# Reading an antibody interface with a bAvd-like protein

The target is a bAvd-like domain-containing protein from Pseudomonadota, and the sequence used here may be just one domain of it. Its site is a largely helical surface, built around a short loop and the helices on either side.

Target sequence: MRLMTKLEELDAYTHTVLHQFPRIERHLLSAEMRGAMNKVMRQVVVAWKRKQKSAALFDLDVEVEVFRGLIRKAHRLGYINTERLEVWMRHTNEIGRMVGAWIKNEGGKAMQ

The binder is an antibody Fv with a heavy chain (HC) and a light chain (LC), each numbered sequentially rather than by an antibody convention.

Starting design: VH: QITLKESGPTLVKPTQTLTLTCTVSGFSVADYIVHWIRQPPGKALEWLGVISSYGITFYNAAFMSRLTITKDNSKNQVVLTMNNMDPVDTATYYCARLSGERSGLDYWGQGTLVTVSS VL: DIQMTQSPSSLSASVGDRVTITCKASQDVSNYLAWYQQKPGKAPKLLIYDRSNRYTGVPDRFSGSGYGTDFTFTISSLQPEDIATYFCQQSLFARNTFGQGTKLEIK

The predicted pose of the binder on its target:
Amino acid sequence: MRLMTKLEELDAYTHTVLHQFPRIERHLLSAEMRGAMNKVMRQVVVAWKRKQKSAALFDLDVEVEVFRGLIRKAHRLGYINTERLEVWMRHTNEIGRMVGAWIKNEGGKAMQ
Amino acid sequence: QITLKESGPTLVKPTQTLTLTCTVSGFSVADYIVHWIRQPPGKALEWLGVISSYGITFYNAAFMSRLTITKDNSKNQVVLTMNNMDPVDTATYYCARLSGERSGLDYWGQGTLVTVSS
Amino acid sequence: DIQMTQSPSSLSASVGDRVTITCKASQDVSNYLAWYQQKPGKAPKLLIYDRSNRYTGVPDRFSGSGYGTDFTFTISSLQPEDIATYFCQQSLFARNTFGQGTKLEIK
């Protein structure tokens, strides 16, 4: 599934960026963002395995938006430069577009 | 050919608001990060702030209460506004773009000297 | 904020000399360090990015090294056109900072 490949790329990028956060954040914001990333990856699996996909896909879309908010917070606090904000958001927005396409595709499968 | 050019007033009175426009050619401000930097005569470069291609800004804490950076993608312009100017703000003001493929500020405007005096 | 301290503040050297300028960061900036050349009345020019990579068109005599907090810029054989002020810049964090500059003159 191409979405999982792109998620793994986002996860790898997230790992490298979080390593460079201030030490005071290692068990705070850094841990929160690692958890949020893991939750997005988990929700993809949930949406994949559920028979009724619409609720699971909505939850996935919400978790992606939460993750975007955390990226903006890291930038607002000064922990990442603007170049890294752009790259991180670009990866995350690609995931958002793929989730949106999946939601649209499931709306088109009204019949079994 | 990539160019940036700062334009605006060269003389400003204390307490007035400075507005400088960075007009770019050869690239789109919708696709590149742009920084503002100033240099008082004979002194070091001083970073003022940045605007992302998405329009997200970050400012030097020393200036953030009176500094605003905006952009107009259709005009290919980035605008610096600095309120409550003081003689210590006399400097050459530069806009510069961040390289898209290499780190660092690879293209700079020629700069504009802004003098703040009565 | 991250302070960038350059040494020396000024330097005189002869054509052909090896010139070394250092830049110290108050915090670990990894390899997010750039070097710029500024001639009088002109905007700075990017020479070195990401600590050690020469920007397009920059002669081989210019090089950079270091990591974390201690960085070095070297001109292997000084040329007359290298008269300028040189600045380092860190960009790891959202708030960029420049060193105070090193003025290079020819004896």
């Amino acid at each position: 599934m191409r979405l999982m490949t792109k998620l793994e790329e986002l996860d790898a990028y997230t790992h490298t960026v979080l390593h460079q956060f201030p030490r005071i954040e290692r068990h705070l914001l850094s841990a929160e963002m690692r958890g949020a990333m893991n939750k997005v990856m988990r929700q993809v699996v949930v949406a994949w395995k559920r028979k009724q996909k619409s609720a699971a896909l909505f939850d996935l879309d919400v978790e992606v938006e939460v993750f975007r908010g955390l990226i903006r917070k890291a930038h607002r606090l000064g922990y990442i430069n603007t170049e890294r904000l752009e790259v991180w958001m670009r990866h995350t927005n690609e995931i958002g577009r793929m989730v949106g396409a999946w939601i649209k595709n499931e709306g088109g499968k009204a019949m079994q | 050919q990539i160019t940036l050019k700062e334009s605006g007033p060269t003389l400003v009175k204390p307490t007035q608001t400075l507005t400088l426009t960075c007009t770019v050619s050869g690239f789109s401000v919708a696709d590149y990060i742009v920084h503002w930097i100033r240099q008082p005569p004979g002194k070091a470069l001083e970073w003022l702030g940045v605007i992302s291609s998405y329009g997200i800004t970050f400012y030097n804490a020393a200036f953030m209460s009176r500094l605003t950076i905006t952009k107009d993608n259709s005009k290919n312009q980035v605008v610096l506004t600095m309120n409550n100017m003081d003689p210590v703000d006399t400097a050459t003001y530069y806009c510069a773009r961040l390289s898209g493929e290499r780190s660092g500020l690879d293209y700079w405007g020629q700069g504009t000297l802004v003098t703040v005096s009565s | 904020d991250i302070q960038m301290t350059q040494s020396p503040s000024s330097l005189s050297a002869s054509v052909g000399d090896r010139v070394t300028i250092t830049c110290k960061a108050s915090q670990d900036v990894s390899n997010y360090l750039a070097w710029y050349q500024q001639k009088p009345g002109k905007a700075p020019k990017l020479l070195i990015y990401d600590r050690s990579n020469r920007y397009t068109g920059v002669p081989d005599r210019f090089s950079g090294s270091g990591y974390g907090t201690d960085f070095t810029f070297t001109i292997s054989s000084l040329q007359p056109e290298d008269i300028a002020t040189y600045f380092c810049q860190q960009s790891l964090f959202a708030r960029n900072t420049f060193g105070q500059g090193t003025k290079l003159e020819i004896k």

At the outset, HC I33 lies against target T82, E83 and E86, the second HC loop reaches from target H75 to E86, and the third LC loop hydrogen-bonds through its backbone to target G78, N81 and R84.

All structures and outcomes here are computed predictions about the interface, not measurements. Each mutant is built on and compared with the parent, the best design so far, and its substitutions carry forward only if it becomes the new parent.

## 1. HC L98→A and HC E101→S

What happens when HC L98→A and HC E101→S shorten side chains in the third HC loop?

Result: The modelled interaction gets much stronger, and this mutant becomes the parent. HC A98 still rests against target E83, as leucine did, while position 101 has no stable contact before or after. Elsewhere, HC H35 gains a hydrogen bond to target E83. Alanine may make room for that bond, though neither substitution is tested alone.

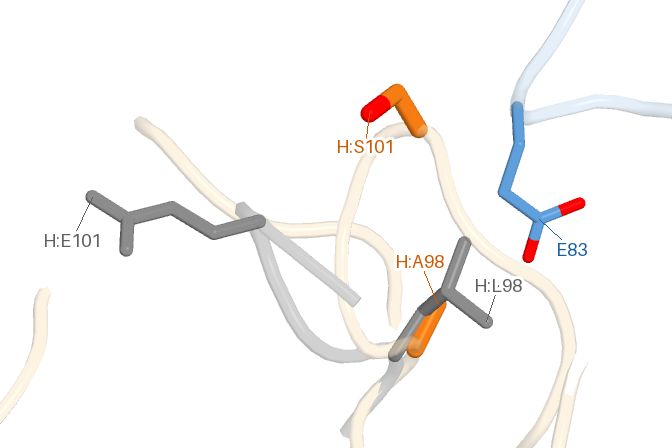
HC L98→A and HC E101→S with target E83, showing old side chains in gray, new ones in orange and target residues in blue. These views use one predicted model apiece and draw its polar contacts as dashes; the text counts only contacts that most of the models share.

## 2. LC S30→D and LC S91→T

How does the light chain take an added charge, LC S30→D, together with an added methyl group, LC S91→T?

Result: The predicted effect is strongly negative. LC D30 turns a glancing contact with target Q20 into a hydrogen bond, and LC T91 keeps the backbone bond to target N81, but the binder shifts position. These local contacts do not explain the loss, and they show that a new hydrogen bond guarantees little.

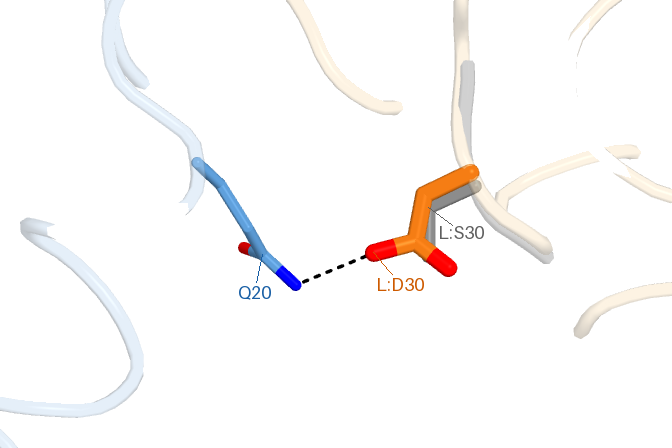
LC S30→D beside target Q20.

## 3. LC A94→S

What difference does a hydroxyl group make, when LC A94→S adds it to the third LC loop?

Result: This mutant is far less likely to bind, by the model. The backbone of LC A94 hydrogen-bonds to the backbones of target G78 and I80. Serine still touches G78 but loses that pairing. The loops probably fit so closely here that even a slightly larger, more polar side chain disturbs their alignment.

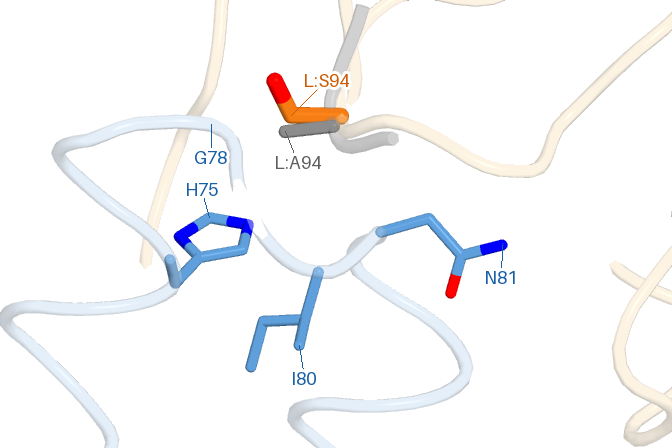
LC A94→S with target H75, G78, I80 and N81.

## 4. HC I33→N and LC A94→F

What follows if HC I33→N makes the first HC loop more polar while LC A94→F adds an aromatic ring?

Result: The pair is expected to hurt greatly. The binder can no longer be placed reliably, so its new contacts are unknown. Asparagine may sacrifice the nonpolar fit of HC I33 against target T82, E83 and E86, and phenylalanine may crowd target G78. Either could be responsible.

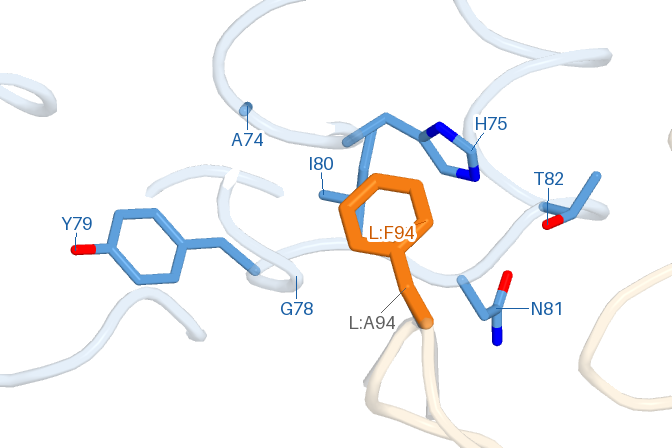
LC A94→F, overlaid on the parent's pose, with target H75, G78, I80 and T82.

## 5. HC F58→L and LC A94→E

Suppose HC F58→L removes a ring from the second HC loop and LC A94→E adds an acid: how does the design fare?

Result: It underperforms badly in silico. HC F58 covers target H75, R76 and G78, whereas leucine reaches only H75. LC E94 touches target N81 and hydrogen-bonds to T82, but gives up the backbone pairing with G78 and I80. LC L92 also loses its backbone bond to target N81. The new bonds apparently cannot make up for these losses.

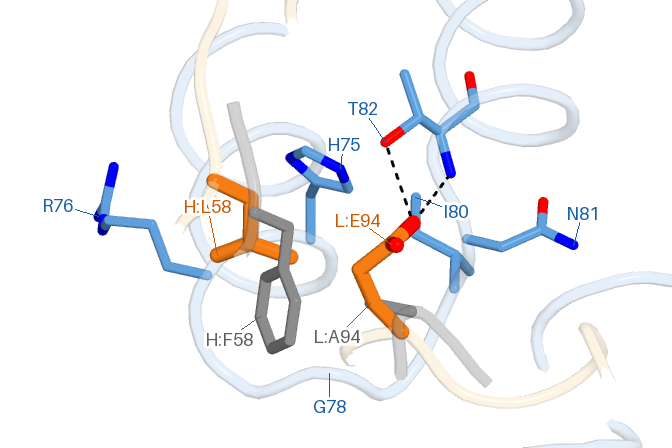
LC A94→E and HC F58→L with target H75, R76, G78, N81 and T82.

## 6. LC L92→N and LC F93→N

How does the third LC loop respond when LC L92→N and LC F93→N replace hydrophobic side chains with amides?

Result: The modelled interaction gets much weaker. LC N92 loses the backbone bond to target N81, and LC N93 only skims the target loop, where phenylalanine lay against Y79. Also lost are the bonds from LC A94 to target G78 and HC H35 to target E83, and the contact of HC S52 with target E86. The original side chains may help seat the whole Fv.

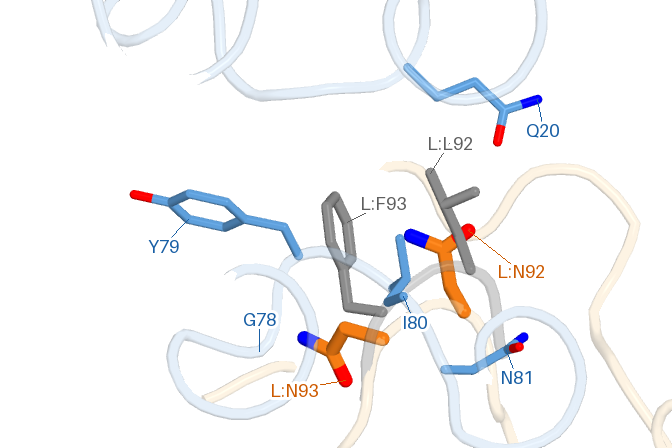
LC L92→N and LC F93→N with target Q20, G78, Y79, I80 and N81.

## 7. HC Y54→E

What does HC Y54→E do, placing an acid in the second HC loop near target E86?

Result: The predicted effect is positive, and the mutant becomes the parent. Tyrosine rests against target E86, while glutamate hardly reaches it. The gain belongs to this substitution, but the contacts do not explain it.

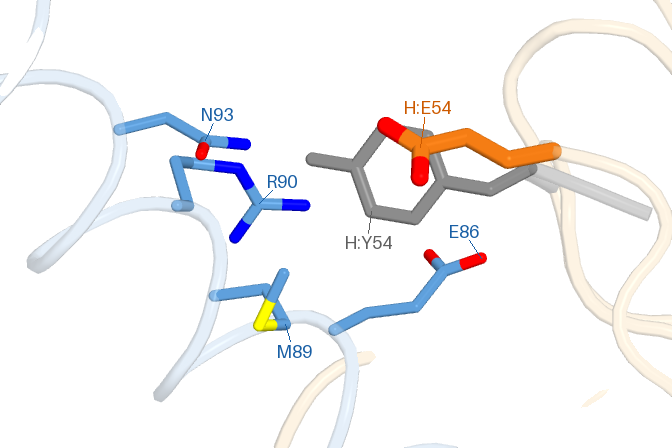
HC Y54→E with target E86, M89, R90 and N93.

## 8. HC S101→K

Does a positive charge in the third HC loop, from HC S101→K, change the picture?

Result: The predicted effect is neutral, so the parent stays. HC S101 only grazes target V87, and lysine finds no lasting partner. With little contact to lose and none gained, the exchange seems to matter little.

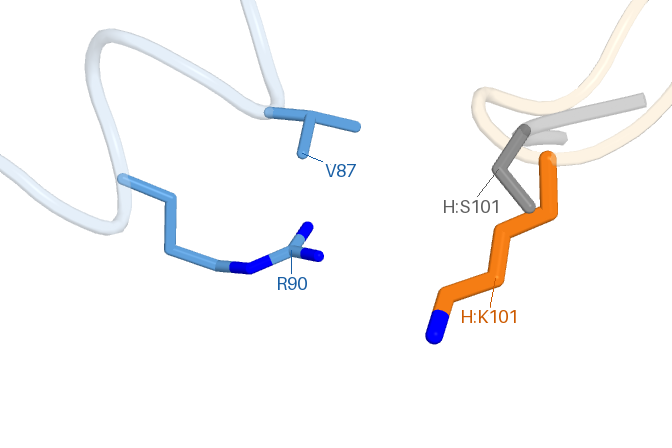
HC S101→K with target V87 and R90.

## 9. HC I33→L and HC G100→N

What if HC I33→L moves a side-chain branch while HC G100→N replaces a glycine in the third HC loop?

Result: By the model, binding becomes far less likely. No dependable arrangement of the complex emerges. Leucine may fit target T82, E83 and E86 less well than isoleucine. Alternatively, HC G100, at the edge of target E83, may supply a backbone shape or clearance that asparagine cannot.

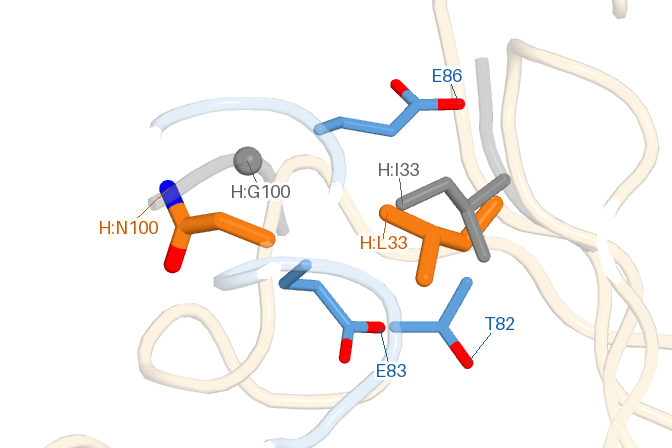
HC I33→L and HC G100→N, overlaid on the parent's pose, with target T82, E83 and E86.

## 10. HC I33→N and HC S53→R

How do HC I33→N and HC S53→R suit the acidic patch around target E83 and E86?

Result: The predicted effect is strongly negative. The binder's position is too uncertain to read contacts from. Arginine complements the patch in charge, but replaces a compact serine that hydrogen-bonds to target E86 through backbone and side chain. HC I33→N also appears in mutant 4, which casts suspicion on it without isolating it.

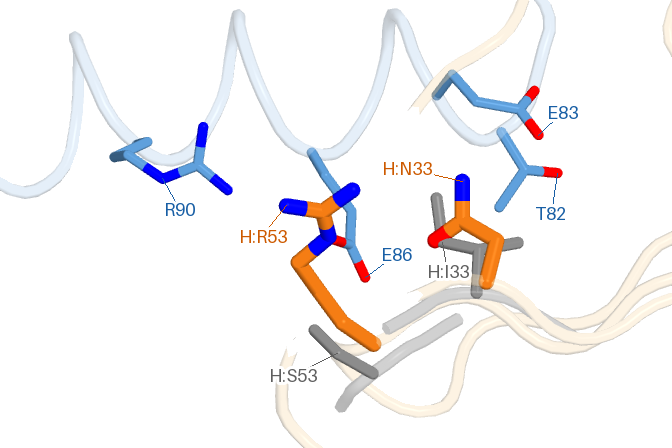
HC I33→N and HC S53→R, overlaid on the parent's pose, with target T82, E83, E86 and R90.

## 11. HC E54→Y and LC Y32→Q

Where does the balance fall when HC E54→Y restores one tyrosine and LC Y32→Q removes another from the first LC loop?

Result: The mutant underperforms in silico. HC Y54 again leans on target E86. LC Y32 hydrogen-bonds to target R84, whereas the shorter glutamine merely brushes N81 and R84. Mutant 7 already favors glutamate at HC 54, so the cost of losing the LC bond is unclear.

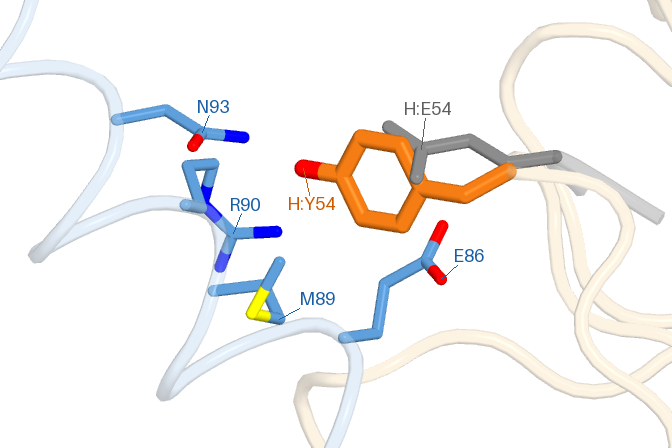
HC E54→Y with target E86, M89, R90 and N93.

## 12. HC A30→K and HC S101→E

What comes of adding opposite charges, HC A30→K in the first HC loop and HC S101→E in the third?

Result: This mutant outperforms the parent in silico and replaces it. HC position 30 has no stable target contact either way. Where serine grazed target V87, HC E101 forms a salt bridge with R84, hydrogen-bonds to Y13, bonds through its backbone to N81, and lies against E83 and R84. HC R102 also comes near target R84, a potentially repulsive pairing.

The contacts suggest that glutamate drives the gain, although lysine may contribute. The same glutamate has no stable contact in the starting design, so its role seems to depend on the surrounding sequence.

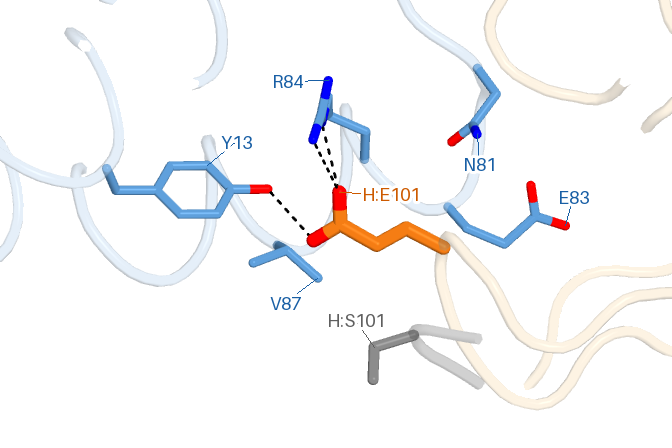
HC S101→E with target Y13, N81, E83, R84 and V87.

## 13. HC S53→T

What happens if HC S53→T keeps the hydroxyl facing target E86 but adds a methyl group?

Result: The modelled interaction is essentially unchanged, and serine is retained. Threonine preserves the backbone and side-chain hydrogen bonds to target E86 and adds some packing, while HC R102 no longer sits close to target R84. A small hydroxyl-bearing residue appears to be what counts.

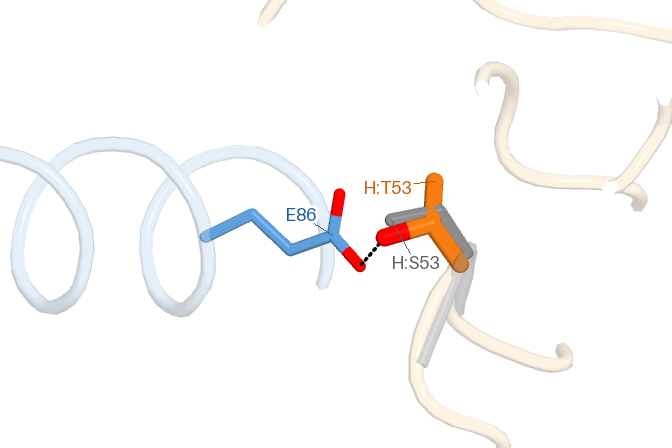
HC S53→T beside target E86.

## 14. HC V50→H and HC G100→N

How does the interface respond to larger, polar residues from HC V50→H and HC G100→N?

Result: Together they are expected to hurt severely. The prediction settles on no trustworthy placement. In the parent, HC V50 of the second loop sits against target T82, where histidine may be too bulky. However, HC G100→N also occurs in mutant 9 and could account for the loss in each case.

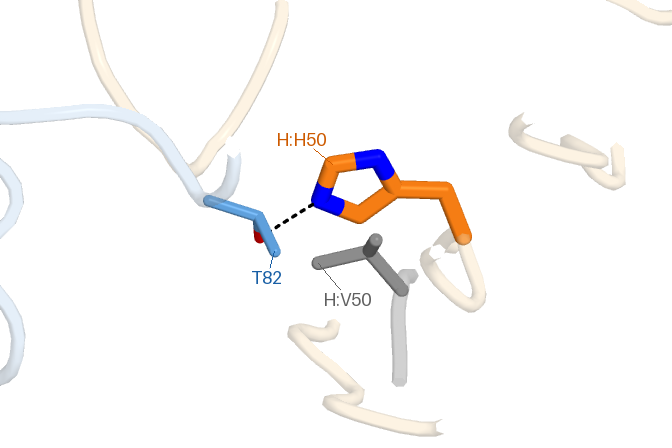
HC V50→H beside target T82.

## 15. HC F58→S and LC F93→Y

What is the net effect of shrinking one phenylalanine, HC F58→S, and giving another a hydroxyl, LC F93→Y?

Result: The modelled interaction gets weaker. LC Y93 keeps the contact with target Y79, adds one with P22 and hydrogen-bonds to the backbone of Q20. HC S58, however, only skims target H75 and T82, where the ring covered H75, R76 and G78. That lost surface probably outweighs anything tyrosine adds.

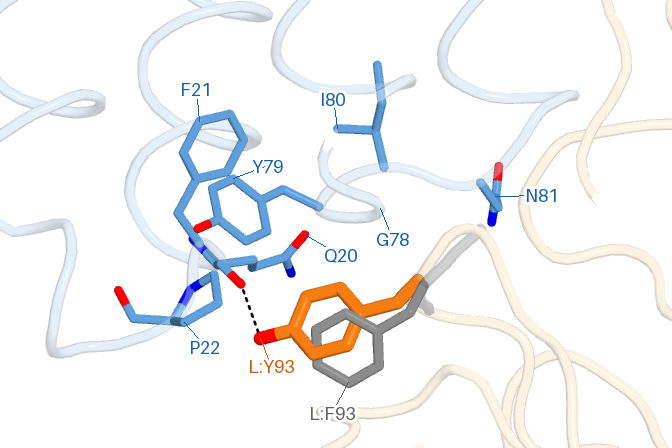
LC F93→Y with target Q20, P22 and Y79.

## 16. LC S30→H and LC A94→W

What do new rings bring to the light chain, through LC S30→H and LC A94→W?

Result: The mutant underperforms by a wide margin in silico. LC H30 stays peripheral, near target Q20 and P22. LC W94 meets target H75 but loses the backbone pairing with G78 and I80. Contacts appear elsewhere with target G78, V87 and R90, while HC V50, S52 and I56 lose their packing against target T82, E86 and L85, respectively. Tryptophan plausibly levers the binder out of its seat.

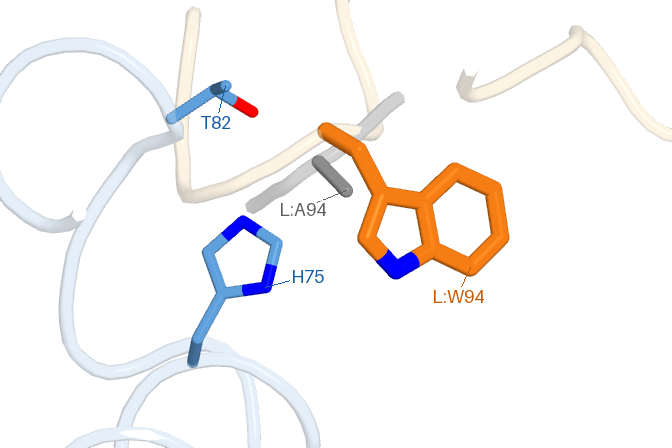
LC A94→W with target H75 and T82, the parent overlaid on the new pose.

## 17. HC S53→R and HC E101→Q

What happens when HC S53→R adds a positive charge and HC E101→Q removes a negative one?

Result: The predicted effect is large and negative. HC R53 keeps the backbone bond to target E86 and gains a salt bridge with it, but also approaches the positive target R90. HC Q101 holds none of glutamate's contacts with target Y13, N81, E83 and R84. This suggests that charge anchors position 101, though either substitution could cause the decline.

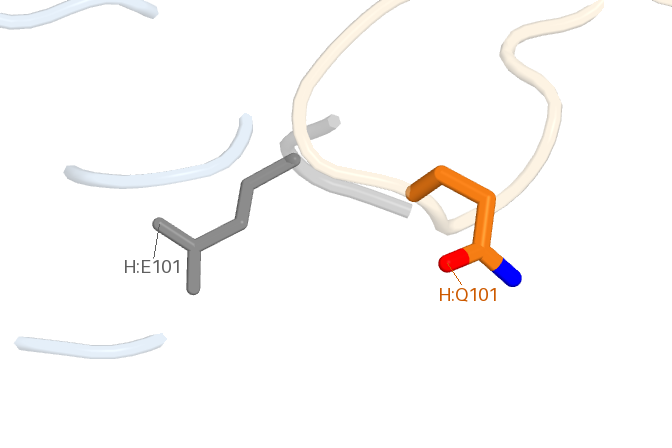
HC E101→Q, the parent overlaid on the new pose, with no target residue near enough to draw.

## 18. HC S53→D and LC F93→L

How does the design fare with a short acid from HC S53→D and an aliphatic side chain from LC F93→L?

Result: It is much less likely to bind, by the model. HC D53 loses serine's hydrogen bonds and sets a negative charge beside target E86. LC L93 makes only faint contact along target G78 to N81, where the ring lay against Y79. Repulsion and poorer packing probably share the cost.

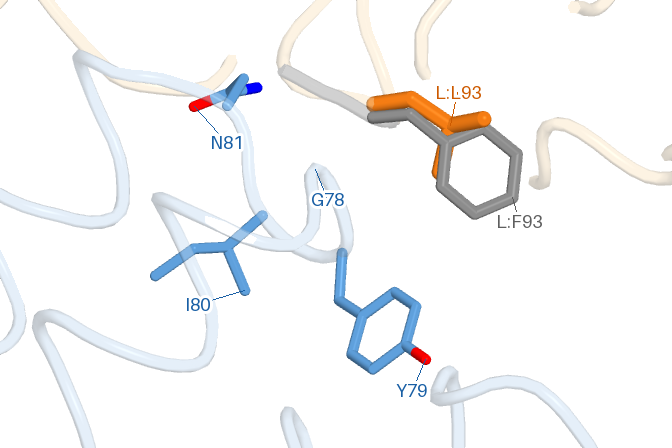
LC F93→L with target G78, Y79, I80 and N81.

## The best design of the series

Mutant 12 ranks highest and far outperforms the starting design in silico, with a confidently predicted interface. It carries HC A30→K, HC Y54→E and HC L98→A. HC position 101 is again glutamate, and the light chain is unchanged.

Final design: VH: QITLKESGPTLVKPTQTLTLTCTVSGFSVKDYIVHWIRQPPGKALEWLGVISSEGITFYNAAFMSRLTITKDNSKNQVVLTMNNMDPVDTATYYCARASGERSGLDYWGQGTLVTVSS VL: DIQMTQSPSSLSASVGDRVTITCKASQDVSNYLAWYQQKPGKAPKLLIYDRSNRYTGVPDRFSGSGYGTDFTFTISSLQPEDIATYFCQQSLFARNTFGQGTKLEIK

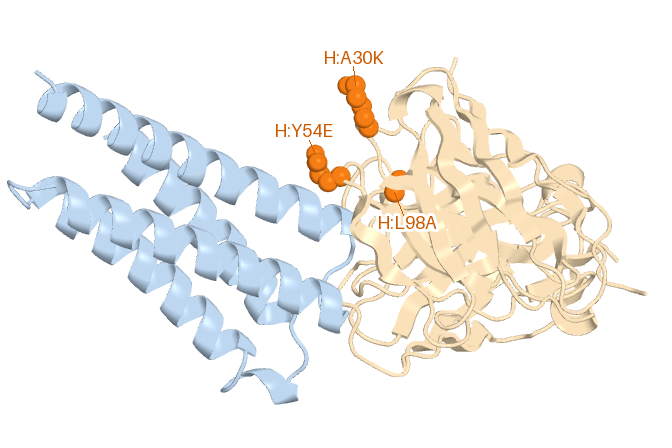
The whole final complex, with the target in pale blue, the binder in pale orange and side chains that differ from the start as orange spheres.

## What this target wants from a binder

Along the target loop from G78 to N81, the predictions favor close backbone hydrogen bonding by LC S91, L92 and A94. Alanine at LC 94 is the clearest preference: serine alone is very costly, and every mutant with a larger residue there also fares badly. Aromatic rings at HC 58 and LC 93 appear to support this pairing by covering target H75, R76 and Y79.

On the adjoining helix, they favor a small hydroxyl side chain, serine or threonine, at HC 53 for target E86. Alanine at HC 98 and histidine at HC 35 appear to suit target E83, while glutamate at HC 101 and tyrosine at LC 32 engage target R84. Glutamate is preferred over tyrosine at HC 54, for reasons the contacts leave open.

The predictions argue for keeping HC I33, V50 and G100, and for avoiding charge at HC 53, loss of the acid at HC 101, and small polar residues at HC 58 or LC 92 and 93. These cautions rest on paired substitutions, so each is tentative. Overall, they favor preserving the close fit to the target loop over adding a hydrogen bond or a bulky side chain that disturbs it.